An antibody against this site on the Halobacterial output domain-containing protein, from Halobacteria, has to cover nonpolar surface while accommodating the charged and polar groups around it. The target presents small and branched aliphatic side chains on a strand and a helix, with carboxylates, amides and exposed backbone close by.

Target sequence: MSSVSNVVIRHRFDWSNTSPSSAIIAAIAAIENVNPMHLDLVLYRHIDPTALDTLVATDERIAVSFSLDDYLISIEGSDLTVRNR

Starting antibody Fv: VH: EVQLVQSGAEVKKPGASVKVSCKASGYTFTSYHMHWVRQAPGQGLEWIGGIYPYKGTTKYRQKFQGRVTMTADTSTSTVYMELSSLRSEDTAVYYCARFLKDPGDDDDDYAFSVWGQGTLVTVSS VL: DVQVTQSPSSLSASVGDRVTITCRSSQSIDPSNLFLSLSWYLHKPGKAPQLLIYETSKLHSGVPDRFSGSGSGTDFTLTISSLQPEDFATYYCMQSNVMTATFGQGTKVEIK

A model of the two together, with the target as the first chain:
Amino acid sequence: MSSVSNVVIRHRFDWSNTSPSSAIIAAIAAIENVNPMHLDLVLYRHIDPTALDTLVATDERIAVSFSLDDYLISIEGSDLTVRNR
Amino acid sequence: EVQLVQSGAEVKKPGASVKVSCKASGYTFTSYHMHWVRQAPGQGLEWIGGIYPYKGTTKYRQKFQGRVTMTADTSTSTVYMELSSLRSEDTAVYYCARFLKDPGDDDDDYAFSVWGQGTLVTVSS
Amino acid sequence: DVQVTQSPSSLSASVGDRVTITCRSSQSIDPSNLFLSLSWYLHKPGKAPQLLIYETSKLHSGVPDRFSGSGSGTDFTLTISSLQPEDFATYYCMQSNVMTATFGQGTKVEIK
Repeated sequence: MSSVSNVVIRHRFDWSNTSPSSAIIAAIAAIENVNPMHLDLVLYRHIDPTALDTLVATDERIAVSFSLDDYLISIEGSDLTVRNR
Repeated sequence: EVQLVQSGAEVKKPGASVKVSCKASGYTFTSYHMHWVRQAPGQGLEWIGGIYPYKGTTKYRQKFQGRVTMTADTSTSTVYMELSSLRSEDTAVYYCARFLKDPGDDDDDYAFSVWGQGTLVTVSS
Repeated sequence: DVQVTQSPSSLSASVGDRVTITCRSSQSIDPSNLFLSLSWYLHKPGKAPQLLIYETSKLHSGVPDRFSGSGSGTDFTLTISSLQPEDFATYYCMQSNVMTATFGQGTKVEIK
């Protein structure tokens, strides 16, 4: 796990209101000031969004980490963290 | 200790440009967006724009689009704001500011908790 | 394009008074609008602005508990429960996300 020193976004979500995949797209779009529609294809290339959303929804103790272009994405419980790689 | 230290006061004539610097220390420069806010005499606070230093990505308030350029130098942890085609209404104190971010146990929040000391830019004929 | 409207523009009050300042945003702050936040600042001449309240209602470190924030959706309130002499200042609300920010017009609080 990277230290908190390279964290760009850390945000707590209610996954019953927002899907993890949507939160990731929104975070990257906000960081880069780009239209989120352009990012959905990028996400699909790195992880199955439906599988991610299902996995996180089932247990708050689940932790998922994966690379997305210049970023390292982590979900731990209700927390989304986006780090610079 | 987190610090933002800005360059000194400037006096400019109308039509000139000004470039204000903001040197950051005490945190990971590339992980935080840096923003610029100004206050003209007798006026309210006005957001000018922000920059994401890791990629150099910028967003400017539409009023300033075309006149402002923000850049970052990661080797010196310094952000620059350049404002061109200066007019008297650009006379203001210019602040750089960074959002609240506690790496301990708090969420990120998008509120300006760390400010530079301000740079007075005076535009007079 | 986000508009943030603050009222009143100014007010006069006595030490000990309860003061309420309102802020209305053209964009709703709710779970579907991710990364939006509402914060309040105090600004005195010659000094950098000072954060008072973040995330609508959370008190920033070192800020006296006579300050409180509330609201949801598009409507937000800063309350000073018992005005003190050092509270003479201009107050701003601000709506923000990761990359952008919009200040209200400000409310000047003057001591009678």

All structures and outcomes here are computed, and none has been measured. Binder residues carry H: for the heavy chain or L: for the light chain, and target residues have no prefix. Numbering is sequential along each chain. Each variant is built on and compared with the incumbent, the best design so far.

## Variant 1: L:V98I

The L:V98I swap seems to help predicted binding, and the variant becomes the incumbent. Valine and isoleucine at this CDR-L3 position both rest against I9, A30 and I31. The extra carbon probably fills the nonpolar space between strand and helix more completely, although H:D108 loses touch with I9.

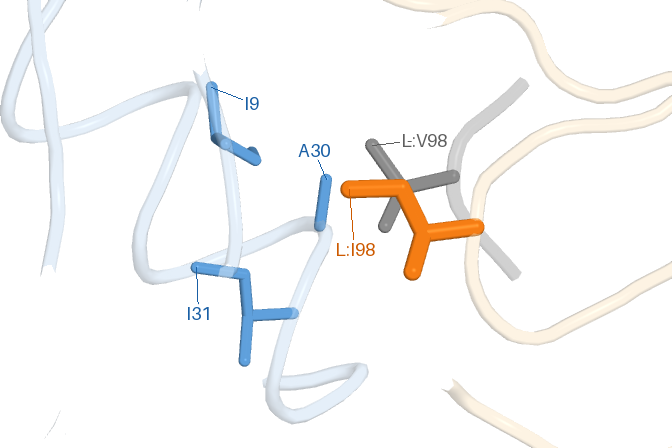
L:V98I beside I9, A30 and I31, with the old side chain gray, the new one orange and target residues blue. Here and below, any dashes link polar atoms that lie close in one sampled model; only those that persist from model to model count as bonds in the text.

## Variant 2: H:S31L/L:L34Y

When H:S31L/L:L34Y is introduced, the modelled complex is weaker, and the incumbent stays. In CDR-L1, L:Y34 gains a hydrogen bond to T18. In CDR-H1, H:L31 lies against N6 and N84 but lacks serine's hydrogen bond to the S5 backbone, and neighbouring H:T28 and H:T30 lose their bonds to S5 and N84. Disruption of this polar network is a plausible cause, though the swaps are not separated here.

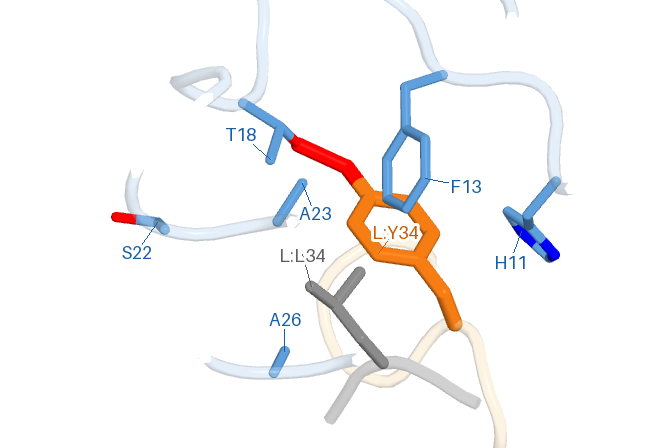
L:L34Y with nearby H11, F13, T18 and A26.

## Variant 3: H:K55Y/H:G104Y

H:K55Y/H:G104Y is predicted to weaken binding greatly and is set aside. In the incumbent, H:K55 of CDR-H2 forms salt bridges with E32 and D70, while the backbone of H:G104 in CDR-H3 hydrogen-bonds to R10. The variant yields no reliable bound structure. Either the lost charge or the replacement of a flexible glycine could be responsible.

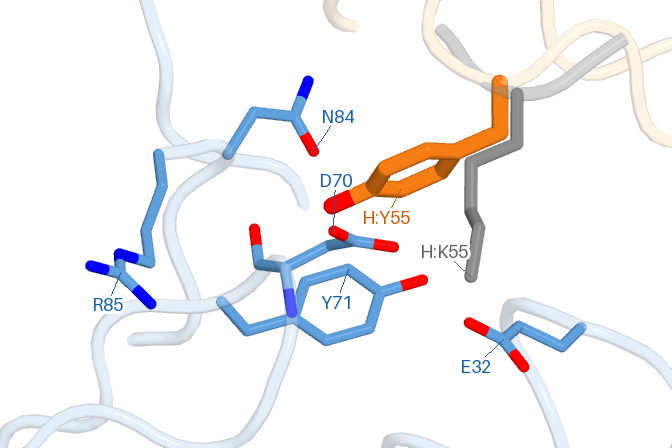
H:K55Y near E32, D70 and Y71, with the variant superimposed on the earlier design's pose.

## Variant 4: H:T28Y/H:Y52I

The H:T28Y/H:Y52I change seems to hurt predicted binding badly and is not kept. H:T28 in CDR-H1 hydrogen-bonds to the S5 backbone, and H:Y52 in CDR-H2 covers V8 and I31 while bonding to N84. With a bulky ring at the first position and none at the second, the binder cannot be placed with confidence. Each swap's share is unknown.

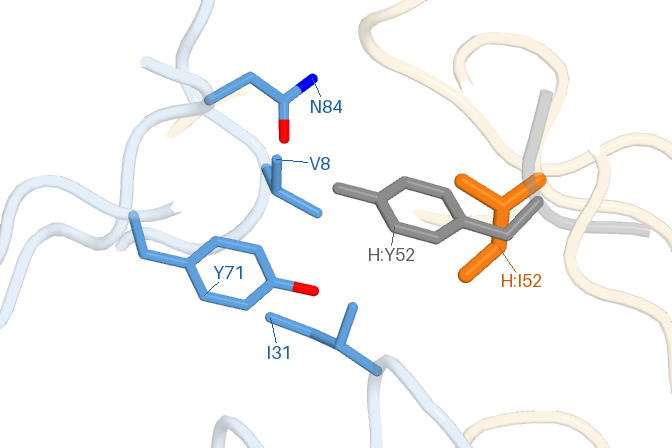
H:Y52I among V8, I31, Y71 and N84, with the variant overlaid on the earlier pose.

## Variant 5: H:D107T

With H:D107T in CDR-H3, the computed complex is weaker, so aspartate stays. Aspartate touches H11 and hydrogen-bonds to the R12 backbone, whereas threonine only leans on R10. H:D108 regains I9, but H:K101 loses its bond to the V8 backbone. The added packing apparently does not repay the lost hydrogen bonding.

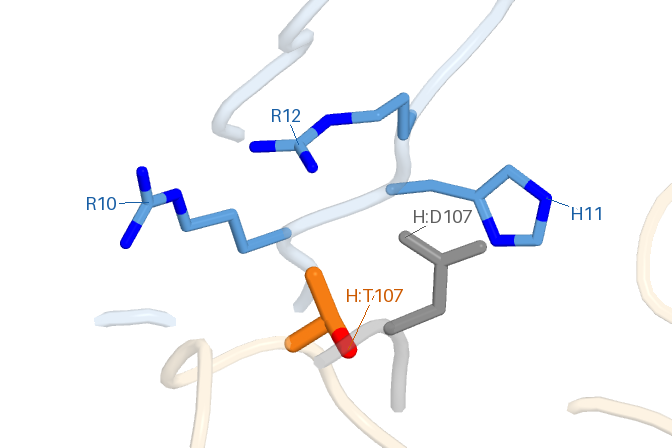
H:D107T alongside R10, H11 and R12.

## Variant 6: L:F35I

The calculation predicts much weaker binding for L:F35I, and the incumbent stands. This CDR-L1 phenylalanine spans I9, H11 and F13 on one side and helix residues A26 and A27 on the other. The isoleucine variant has no dependable binding geometry. Hydrophobicity alone seems insufficient, probably because a branched side chain lacks the reach and flat face of a ring.

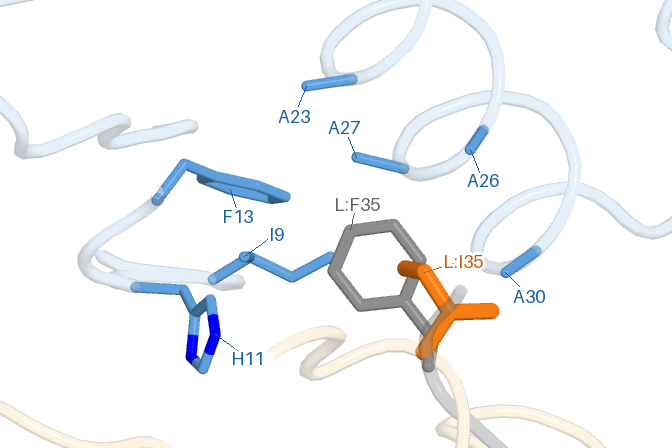
L:F35I amid I9, H11, F13, A26 and A27.

## Variant 7: H:K55Y

On its own, H:K55Y seems to do severe harm to predicted binding and is discarded. Tyrosine cannot replace lysine's salt bridges to E32 and D70, and the bound arrangement is again uncertain. This swap suffices for a loss like that of variant 3, suggesting that the acidic pair needs a cation. The effect of H:G104Y remains unknown.

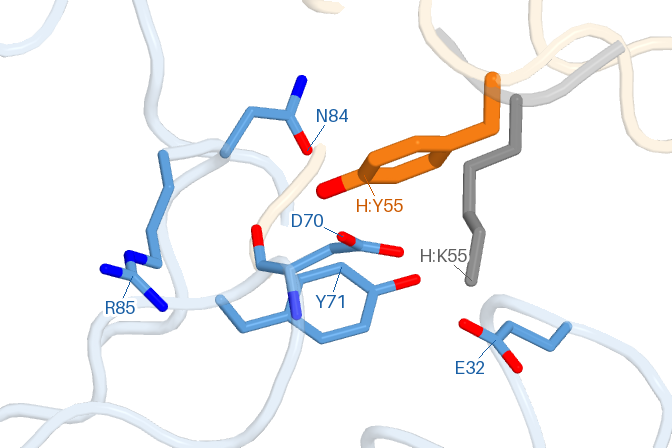
The single H:K55Y swap near E32 and D70, laid onto the earlier design's pose.

## Variant 8: H:Y54F

When H:Y54F is introduced in CDR-H2, the modelled complex is about as tight as before, and the incumbent is retained. Tyrosine hydrogen-bonds to the backbone of D70 and R85. Phenylalanine gives up those bonds but sits against D70 and N84. The hydroxyl may earn little more from the target than it would from water.

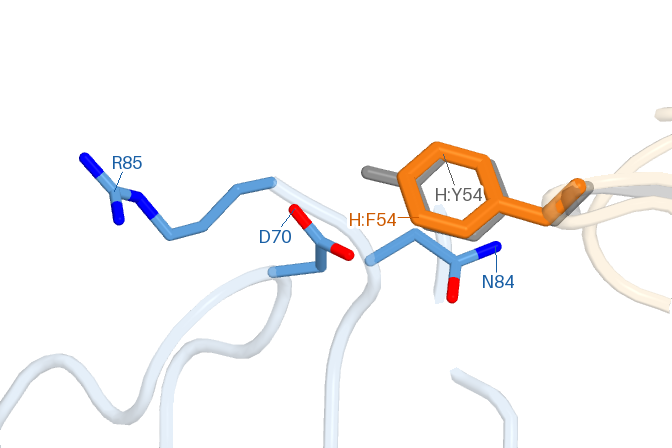
H:Y54F next to D70, N84 and R85.

## Variant 9: H:S31T/L:F35L

H:S31T/L:F35L is predicted to weaken binding sharply and is dropped. H:T31 exchanges serine's bond to the S5 backbone for contact with N6 and V7. L:L35 keeps H11 and A27 but no longer reaches I9, F13 or A26. The shrunken footprint agrees with variant 6, although the heavy-chain swap may also contribute.

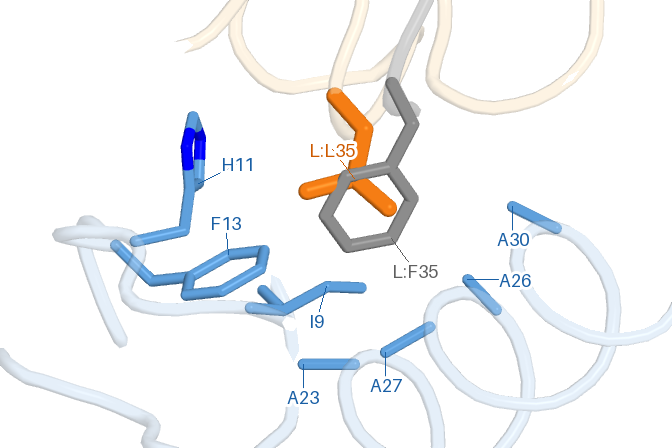
L:F35L with I9, H11, F13, A26 and A27 around it.

## Variant 10: H:H33D

The H:H33D swap in CDR-H1 appears very damaging to computed binding, so histidine remains. Histidine both lies against I31 and hydrogen-bonds to its backbone, and no trustworthy complex emerges with aspartate. A carboxylate is shorter, normally cannot donate a hydrogen bond, and is probably costly to bury beside a nonpolar side chain.

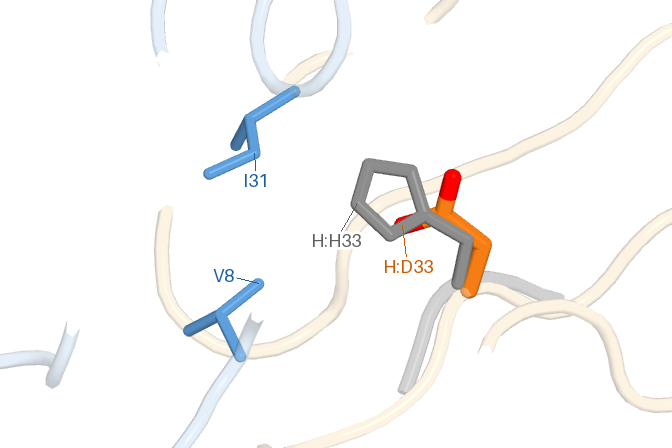
H:H33D near V8 and I31, with the variant placed on the earlier pose.

## Variant 11: L:N97Y

With L:N97Y in CDR-L3, the predicted complex is tighter, and this variant becomes the incumbent. Asparagine makes no lasting contact, whereas tyrosine reaches A30 on the helix. Contacts in CDR-H3 also shift: H:Y110 touches and hydrogen-bonds to H11, while H:K101 and H:D107 lose bonds to the target backbone. The gain may reflect both the added packing and this rearrangement.

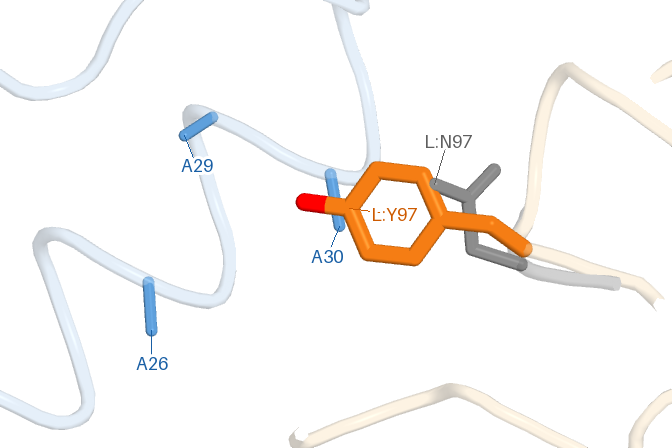
L:N97Y beside A26, A29 and A30.

## Variant 12: H:Y52F

H:Y52F is predicted to strengthen binding and is carried forward. The ring keeps V8, I31 and Y71 and adds E32. Its hydrogen bond to N84 disappears, but H:T30 and H:S31 form new ones to that residue, with H:S31 releasing S5. Removing the hydroxyl plausibly lets CDR-H1 satisfy N84 while the ring keeps its nonpolar seat.

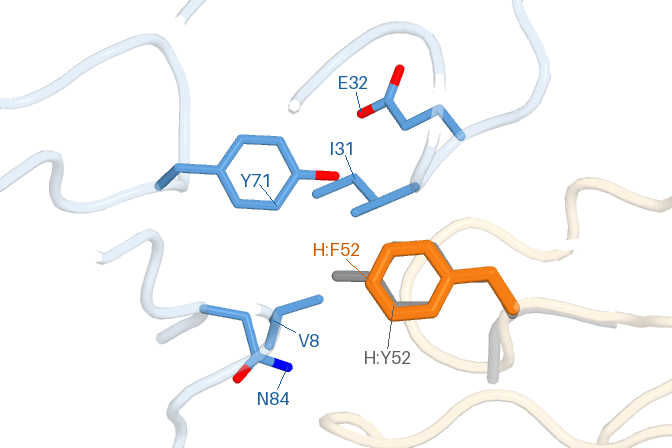
H:Y52F among V8, I31, E32, Y71 and N84.

## Variant 13: H:S31L

The H:S31L swap seems to hurt modelled binding greatly, and the incumbent is unchanged. Serine now touches N6 and hydrogen-bonds to N84, and with leucine no convincing binding mode is found. Consistent with variants 2 and 9, this position appears to prefer a very small polar side chain.

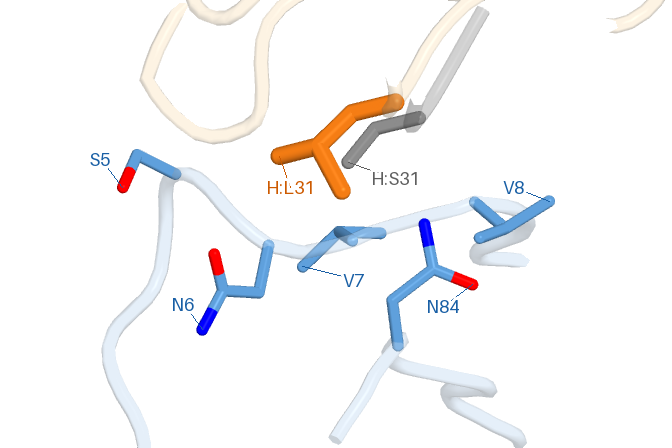
H:S31L near S5, N6 and N84.

## Variant 14: H:P103Y/L:Y97F

When H:P103Y/L:Y97F is introduced, predicted binding is essentially no different, and neither swap is kept. In CDR-H3, a proline that only grazes V4 becomes a tyrosine resting on R10. L:F97 covers A30 as tyrosine does, suggesting that the ring matters more than its hydroxyl, though opposing effects of the swaps could cancel.

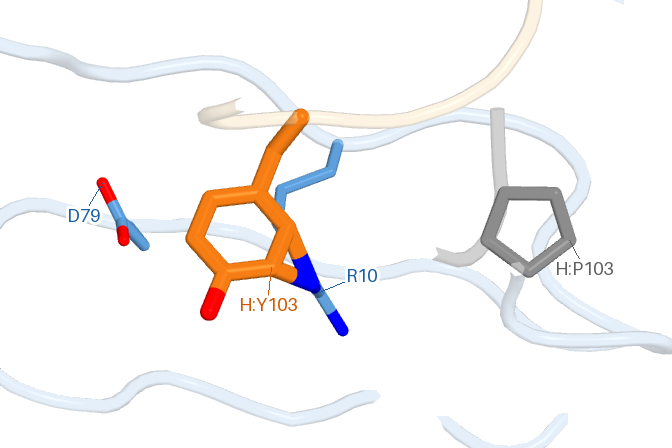
H:P103Y near R10 and D79, with the old binder superimposed on the new pose.

## Variant 15: H:Y54F/H:P103S

The calculation predicts stronger binding for H:Y54F/H:P103S, and both swaps are kept. H:F54 loses tyrosine's hydrogen bonds but stays against D70, Y71 and N84. H:S103 adds a hydrogen bond to the R10 backbone, while H:Y110 loses contact with I9. Serine is the likelier source of the gain, since H:Y54F is neutral in variant 8, but that comparison uses an earlier incumbent.

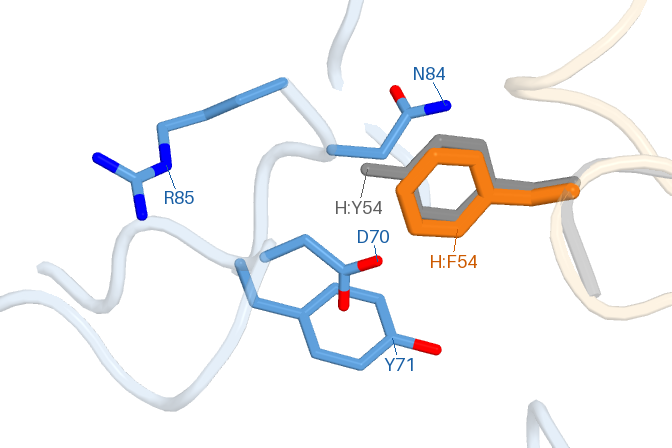
H:Y54F beside D70, Y71, N84 and R85.

## The resulting design

Variant 15 is the best overall, carrying H:Y52F/H:Y54F/H:P103S and L:N97Y/L:I98, the latter being the isoleucine from L:V98I. It is predicted to bind far better than the start, and its interface is modelled with confidence.

Final sequence: VH: EVQLVQSGAEVKKPGASVKVSCKASGYTFTSYHMHWVRQAPGQGLEWIGGIFPFKGTTKYRQKFQGRVTMTADTSTSTVYMELSSLRSEDTAVYYCARFLKDSGDDDDDYAFSVWGQGTLVTVSS VL: DVQVTQSPSSLSASVGDRVTITCRSSQSIDPSNLFLSLSWYLHKPGKAPQLLIYETSKLHSGVPDRFSGSGSGTDFTLTISSLQPEDFATYYCMQSYIMTATFGQGTKVEIK

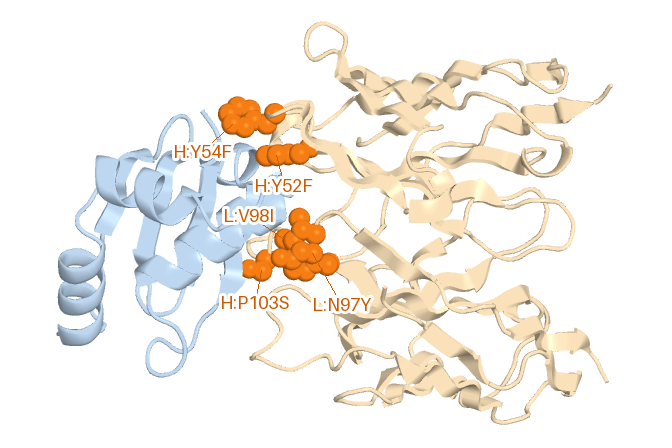
The final complex, with the target pale blue, the binder pale orange and side chains that differ from the start as orange spheres.

The predictions favor generous nonpolar cover over the target's strand and helix: phenylalanine at L:35, isoleucine at L:98, an aromatic ring at L:97 over A30, and phenylalanine at H:52 against V8 and I31. The ring at H:54 can do without a hydroxyl. Around this core, they favor lysine at H:55 for E32 and D70, histidine at H:33 for I31, serine at H:31 for N84 and, less certainly, serine at H:103 for the R10 backbone.

The swaps to avoid, on the same computed evidence, are those that trade the L:35 ring for an aliphatic chain, put tyrosine in place of the H:55 cation, bring a carboxylate to H:33, enlarge H:31, or replace H:D107 with threonine.